# Edits to a nanobody against a HigA family antidote protein

The target was an addiction module antidote protein of the HigA family, from Sphaerotilaceae.

Target sequence: MRATPRPPVLPLAPRGVPLRRPEHPGRFLNRHCLMPLGISQSAAARLLGISRRRVSELVLGQRAMSADTAIRCALAFGVDAGFWLQLQARWDSYHHWRELRERMREGRDRPVQRPPAG

Starting nanobody, numbered sequentially rather than by an antibody scheme: EVQLVESGGGLVQAGGSLRLFCAASGFPVSDYVMAWLRQAPGKRREWVATIMFSGRTEYADSVKDRFTISRDNAKNTVSLQMNSLKPEDTAIYFCARHLPFRVGDTPAQLFYWGQGTQVTVSS

All structures and outcomes below were predicted by computation, and none was measured in an experiment.

1. The first mutant combined R56W in CDR2 with P100N in CDR3. R56 had only grazed target R46, and P100 had brushed target G78 and V79. After these edits, the binder was predicted to bind more tightly, and it became the baseline. W56 lay against target R46 and L47, and N100 settled on target G78. Binder H98 gained a hydrogen bond to the backbone of target H32. Replacing a positive charge beside a target arginine with an aromatic ring plausibly helped, though neither edit was tested alone.

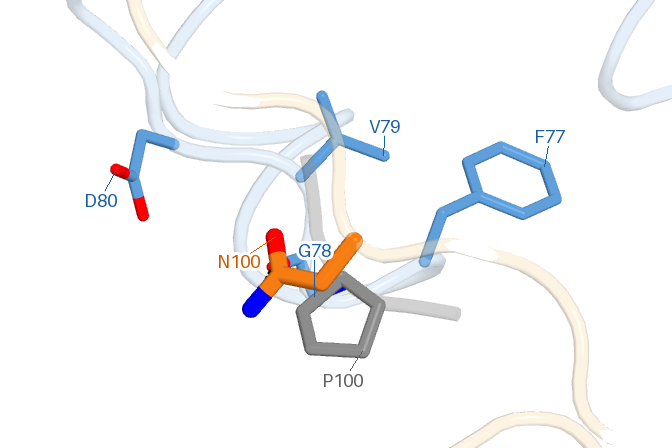
P100N beside target F77, G78, V79 and D80, with the old side chain gray, the new one orange and target residues blue. Here and below, any dashes link polar atoms that lie close in one sampled model; the text follows the consensus of the predictions, so the two can differ.

2. Next came V33F in CDR1, F53M in CDR2 and F101W in CDR3. V33 had touched target L37 and F77, F53 target F77 and G78, and F101 target F28, V79 and F83. Once these edits were made, the binder was predicted to grip more loosely than the baseline. No reliable bound structure emerged. The larger rings may have crowded the interface, but the loss could not be assigned to one edit.

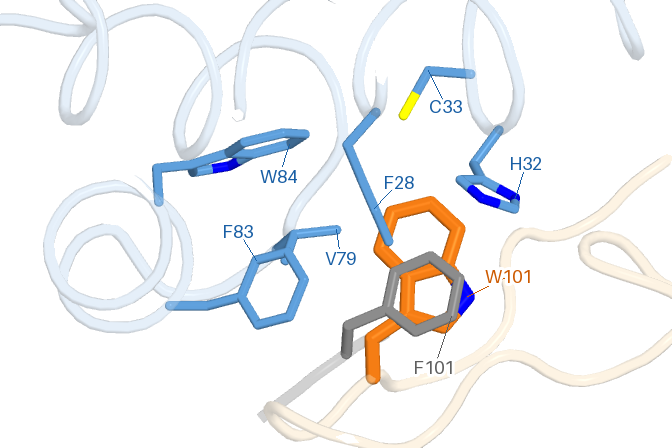
F101W among target F28, H32, V79 and F83.

3. This mutant carried M52F in CDR2, with N100V and G104R in CDR3. M52 had nestled among target I39, L47 and F77, N100 had rested on target G78, and the G104 backbone had hydrogen-bonded to target Q86. Predicted affinity turned out far lower. The binder could not be placed with confidence. A rigid ring might fit poorly where flexible methionine sat, and losing glycine might restrict the CDR3 backbone.

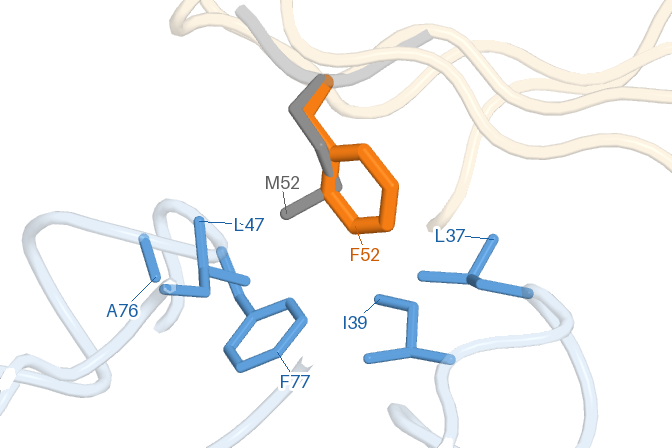
M52F laid onto the baseline pose, near target I39, L47, A76 and F77.

4. T50V in CDR2 came with N100P and G104K. T50 had leaned on target L37 and hydrogen-bonded to its backbone, while N100 and G104 had met target G78 and Q86, respectively. The binder bearing these edits fell far short of the baseline in predicted binding. Its contacts were uncertain. Valine lacks threonine's hydroxyl, so a lost hydrogen bond was one possible cause, and a stiffer CDR3 was another.

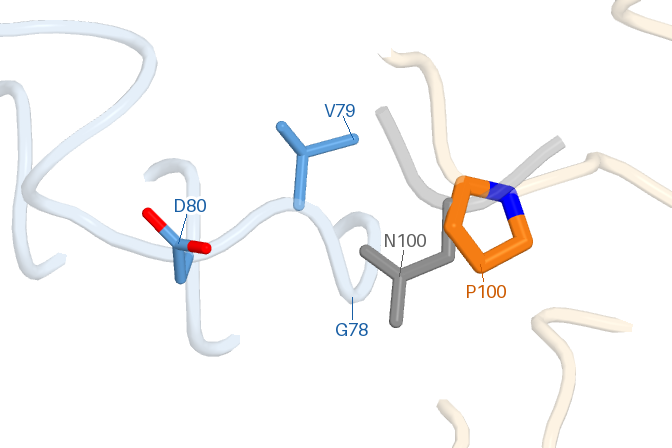
N100P beside target G78, V79 and D80.

5. T50I was paired with F101H. T50 had held the backbone of target L37, and F101 had covered the hydrophobic patch of target F28, V79 and F83. With these edits applied, modelled binding went down. There was no dependable complex to inspect. The pair removed a hydrogen-bonding group and offered a polar ring to a greasy surface, either of which could have been costly.

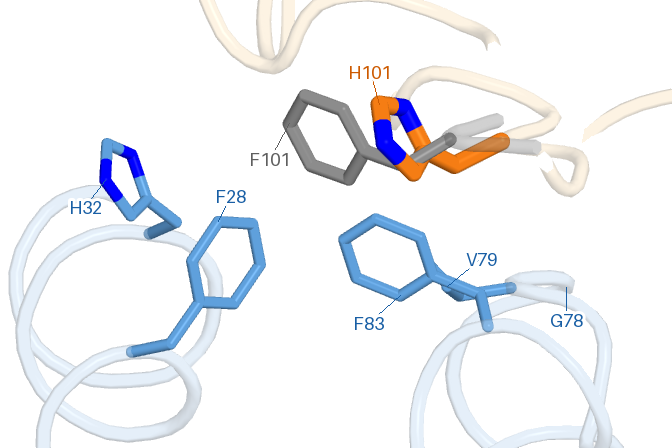
F101H among target F28, H32, V79 and F83.

6. E58R in CDR2 joined H98A and L110T in CDR3. E58 had only skimmed target L37, I39 and A43. H98 had hydrogen-bonded to the backbone of target H32 and touched target C33 and L37, while L110 had rested on target H32 and P36. In short, predicted binding was worse. The bound arrangement was unresolved, but the smaller CDR3 side chains probably left this target helix less well covered. The charge reversal's share was unknown.

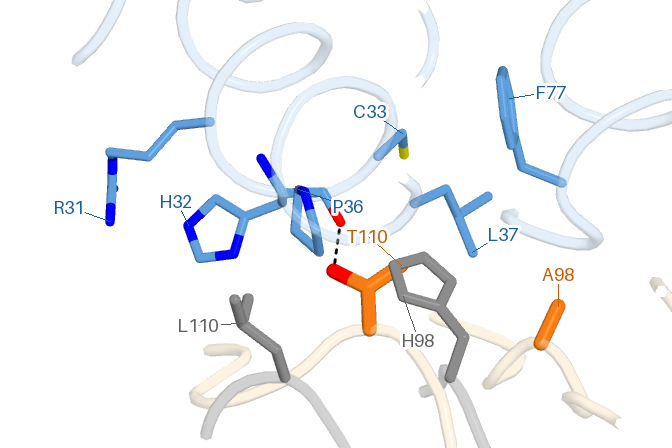
L110T and H98A near target H32, C33, P36 and L37.

7. M52K alone changed the methionine lying among target I39, L47 and F77. After this edit, the binder was expected to bind far more loosely. Although no trustworthy structure resulted, the loss belonged to this position. Lysine is long and flexible like methionine, so the probable trouble was burying its charge in a hydrophobic pocket.

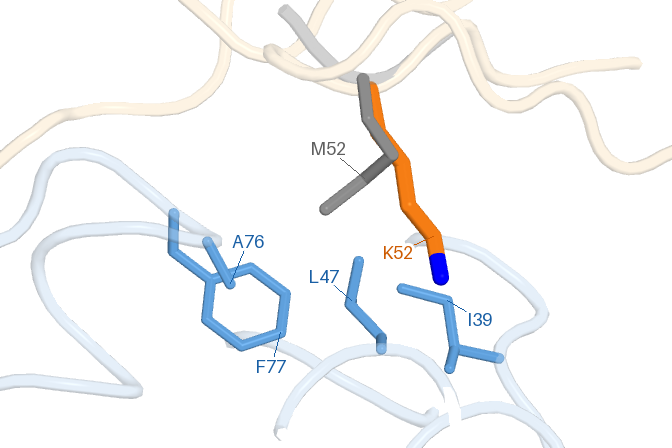
M52K laid onto the baseline pose, near target I39, L47, A76 and F77.

8. F101L replaced the CDR3 ring that had sat on target F28, V79 and F83. Once this edit was made, the binder was expected to grip far more tightly, and it became the baseline. L101 kept those hydrophobic contacts, and its backbone now hydrogen-bonded to the backbones of target G78 and D80. The leucine apparently let the loop settle against the target's main chain while still covering the patch.

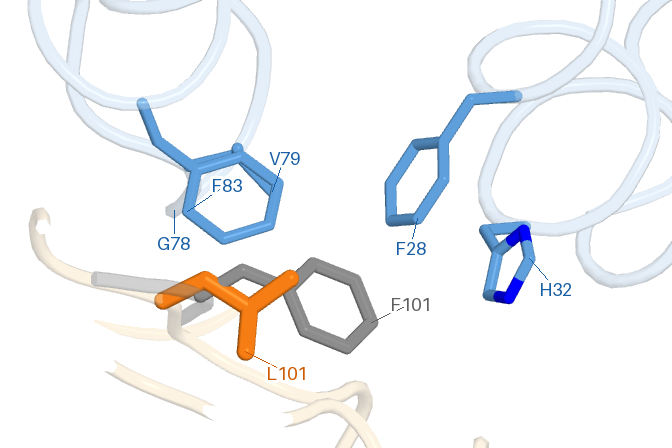
F101L among target F28, G78, V79 and F83.

9. L99F enlarged a CDR3 residue that had made only glancing contact with target H32, G78 and V79. Computed affinity turned out much lower. F99 pressed on target H32 and V79, but binder V33 and T50 lost their packing on target L37, and M52 lost target F77. In this background, the ring seemed to gain local contact at the expense of how CDR1 and CDR2 were seated.

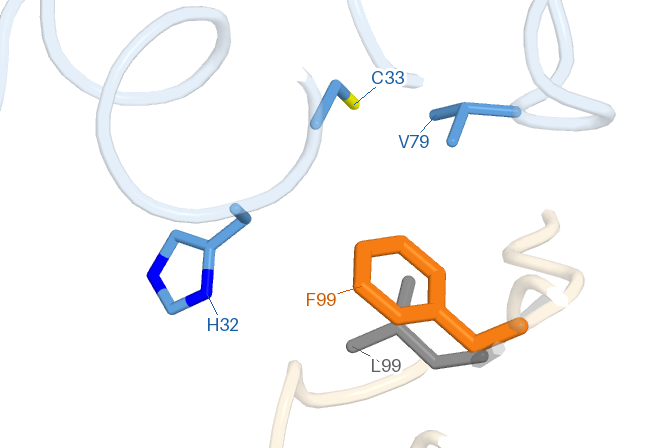
L99F beside target H32, C33 and V79.

10. M52E altered the CDR2 methionine, which in this baseline touched target I39, A76 and F77. The binder bearing it was predicted to underperform the baseline by a wide margin. No convincing placement was found. Since lysine had also fared badly, the pocket probably disfavored charge of either sign, offering little to replace the water a charged group must shed.

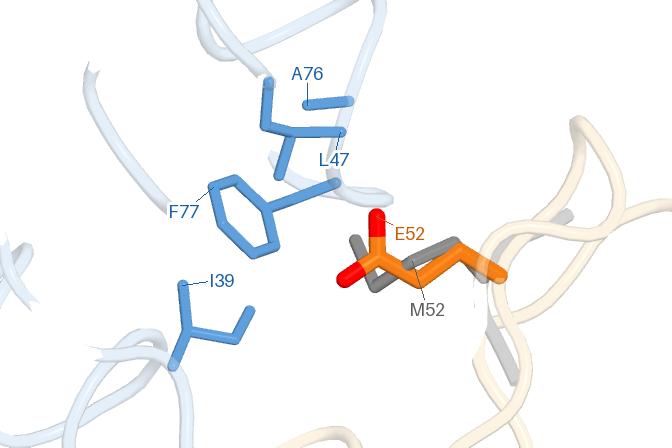
M52E laid onto the baseline pose, near target I39, L47, A76 and F77.

11. H98L and L110Y were made together. H98 had bonded to the backbone of target H32 and contacted target C33 and L37, and L110 had lain against target H32 and P36. With both applied, predicted binding dropped sharply. The new contacts could not be read reliably. Leucine cannot make histidine's side-chain hydrogen bond, and tyrosine may have been too bulky against the helix.

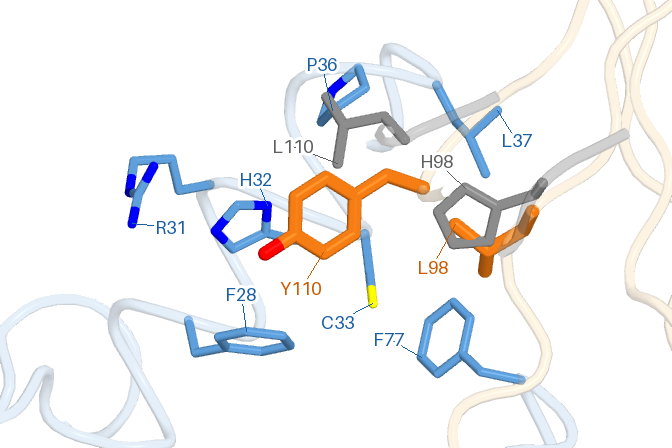
H98L and L110Y near target H32, C33, P36 and L37.

12. V103T and F111Y each introduced a hydroxyl into CDR3. V103 had sat on target G82, and F111 on target P36 and L37. In brief, modelled binding was much worse. T103 kept its contact and hydrogen-bonded to the backbone of target F83, but Y111 lost target L37. Target G78 also lost its contact with binder N100 and its backbone bond to L101. The added hydrogen bond apparently did not repay these disturbances.

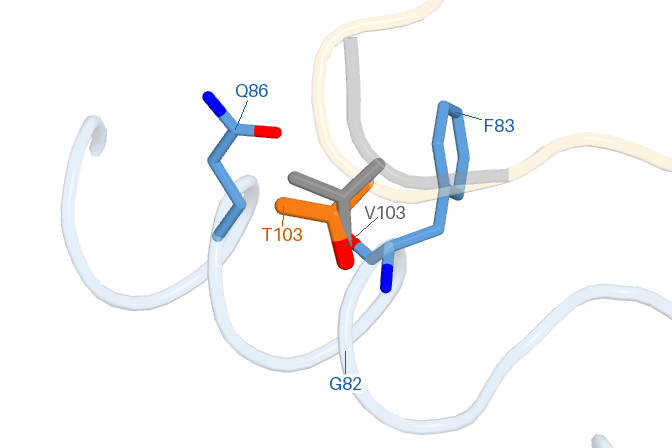
V103T beside target G82, F83 and Q86.

13. F53M came with F111L. F53 had spread across target A76, F77 and G78, and F111 across target P36 and L37. After these edits, the binder was predicted to bind much more weakly. M53 reached only target G78, while L111 kept the same partners. L101 again lost its backbone bond to target G78, although V33 and M52 gained target F77 and L47, respectively. Thinner packing and the missing bond could explain the decline.

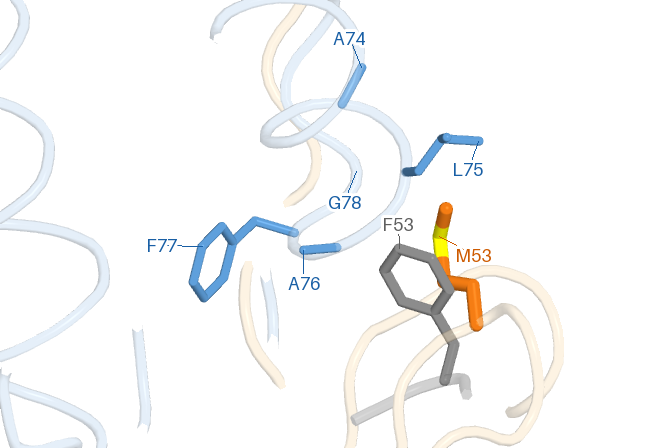
M53 from the F53M edit beside target A76, F77 and G78.

14. This mutant combined W56R, V103L and F111G. W56 had covered target A43, R46 and L47, V103 target G82, and F111 target P36 and L37. Once the edits were made, the modelled grip was far looser than the baseline's. The binder shifted on the target. R56 hydrogen-bonded to the backbone of target R46, L103 moved to target Q86, and G111 had no lasting contact. Framework W47 lost its packing and hydrogen bond with target L37. Removing the aromatic side chains may have allowed the slip.

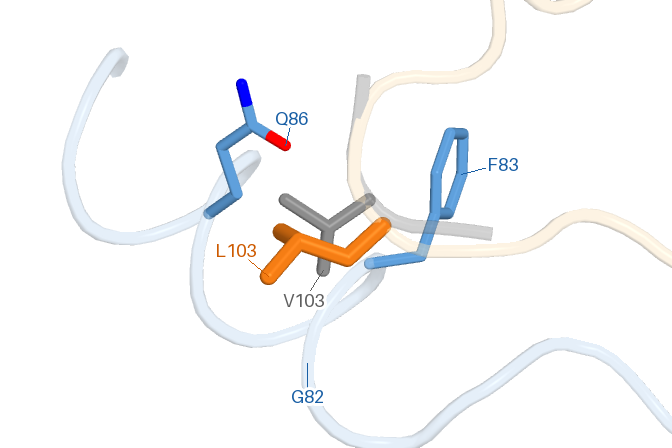
V103L beside target G82, F83 and Q86.

15. F53R, L99F and L101W came together. F53 had touched target A76, F77 and G78, and L99 had grazed target H32, G78 and V79. L101 had covered target F28, V79 and F83, with backbone bonds to target G78 and D80. The binder bearing these edits outperformed the baseline in predicted binding and replaced it. R53 hydrogen-bonded to the backbones of target A74 and L75 while still lying on target F77 and G78. Arginine plausibly suited the exposed carbonyls at this helix end. W101 kept the patch and the bond to target D80, lost the bond to target G78, and reached target H32. F99 only brushed target V79, perhaps why an edit that hurt alone was tolerated here. No single edit could be credited.

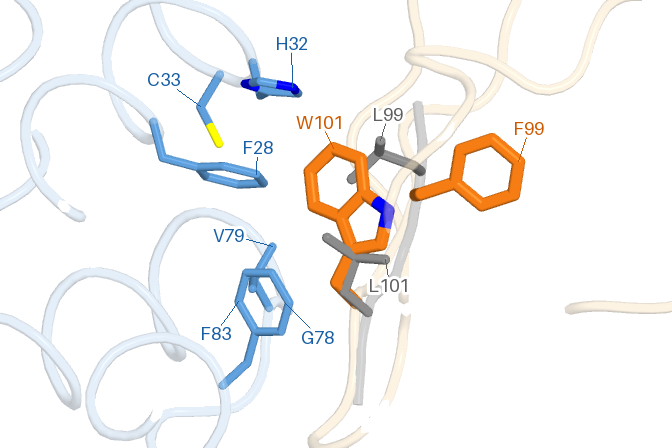
L101W and L99F among target F28, H32, V79 and F83.

16. A35W changed a CDR1 alanine that had scarcely reached target L37. With this edit applied, computed binding fell steeply. W35 contacted target L37, I39, L47 and F77, but the binder moved, and target L37 lost its contact with binder V33 and its hydrogen bond from W47. The large ring probably acted as a wedge where there was little spare room.

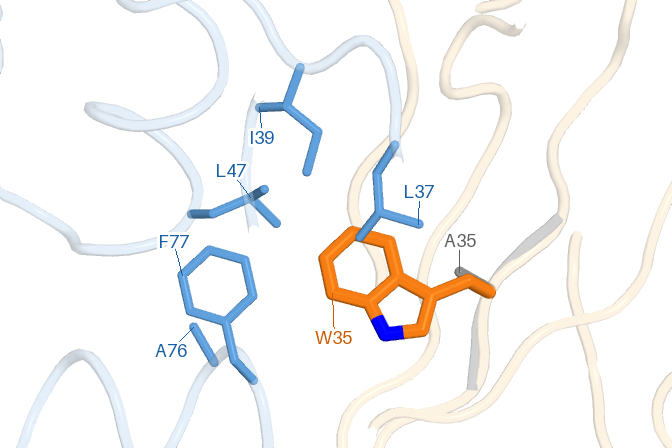
A35W near target L37, I39, L47 and F77, with the earlier binder laid onto the new pose.

The best design overall was mutant 15, which differed from the start by F53R, R56W, L99F, P100N and F101W. It was predicted to bind far better than the starting nanobody, and its interface was modelled with confidence.

Final sequence: EVQLVESGGGLVQAGGSLRLFCAASGFPVSDYVMAWLRQAPGKRREWVATIMRSGWTEYADSVKDRFTISRDNAKNTVSLQMNSLKPEDTAIYFCARHFNWRVGDTPAQLFYWGQGTQVTVSS

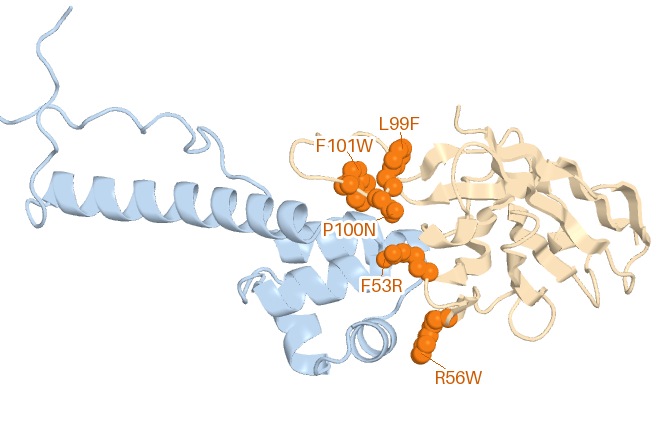
The final complex, with the target pale blue, the binder pale orange and side chains that differ from the start as orange spheres.

Against this target, the predictions favored fitted hydrophobic packing supported by hydrogen bonds to the target's backbone. Binder M52 suited the pocket of target I39, L47, A76 and F77. Leucine at binder position 101 suited target F28, V79 and F83, as did tryptophan alongside R53 and F99, each with a backbone bond to target D80. Around target H32, P36 and L37, the favored designs kept hydrogen bonds from W47, T50 and H98 and nonpolar cover from V33, L110 and F111. On evidence from combined edits, they also favored an aromatic W56, R53 at the target's helix end, and N100, V103 and G104 in CDR3.

The predictions argued against charge at binder position 52, a bulky ring at 35, and L99F on its own. Less directly, they argued against replacing T50, H98, G104 or F111, and against gaining a local contact at the cost of the hold on target L37.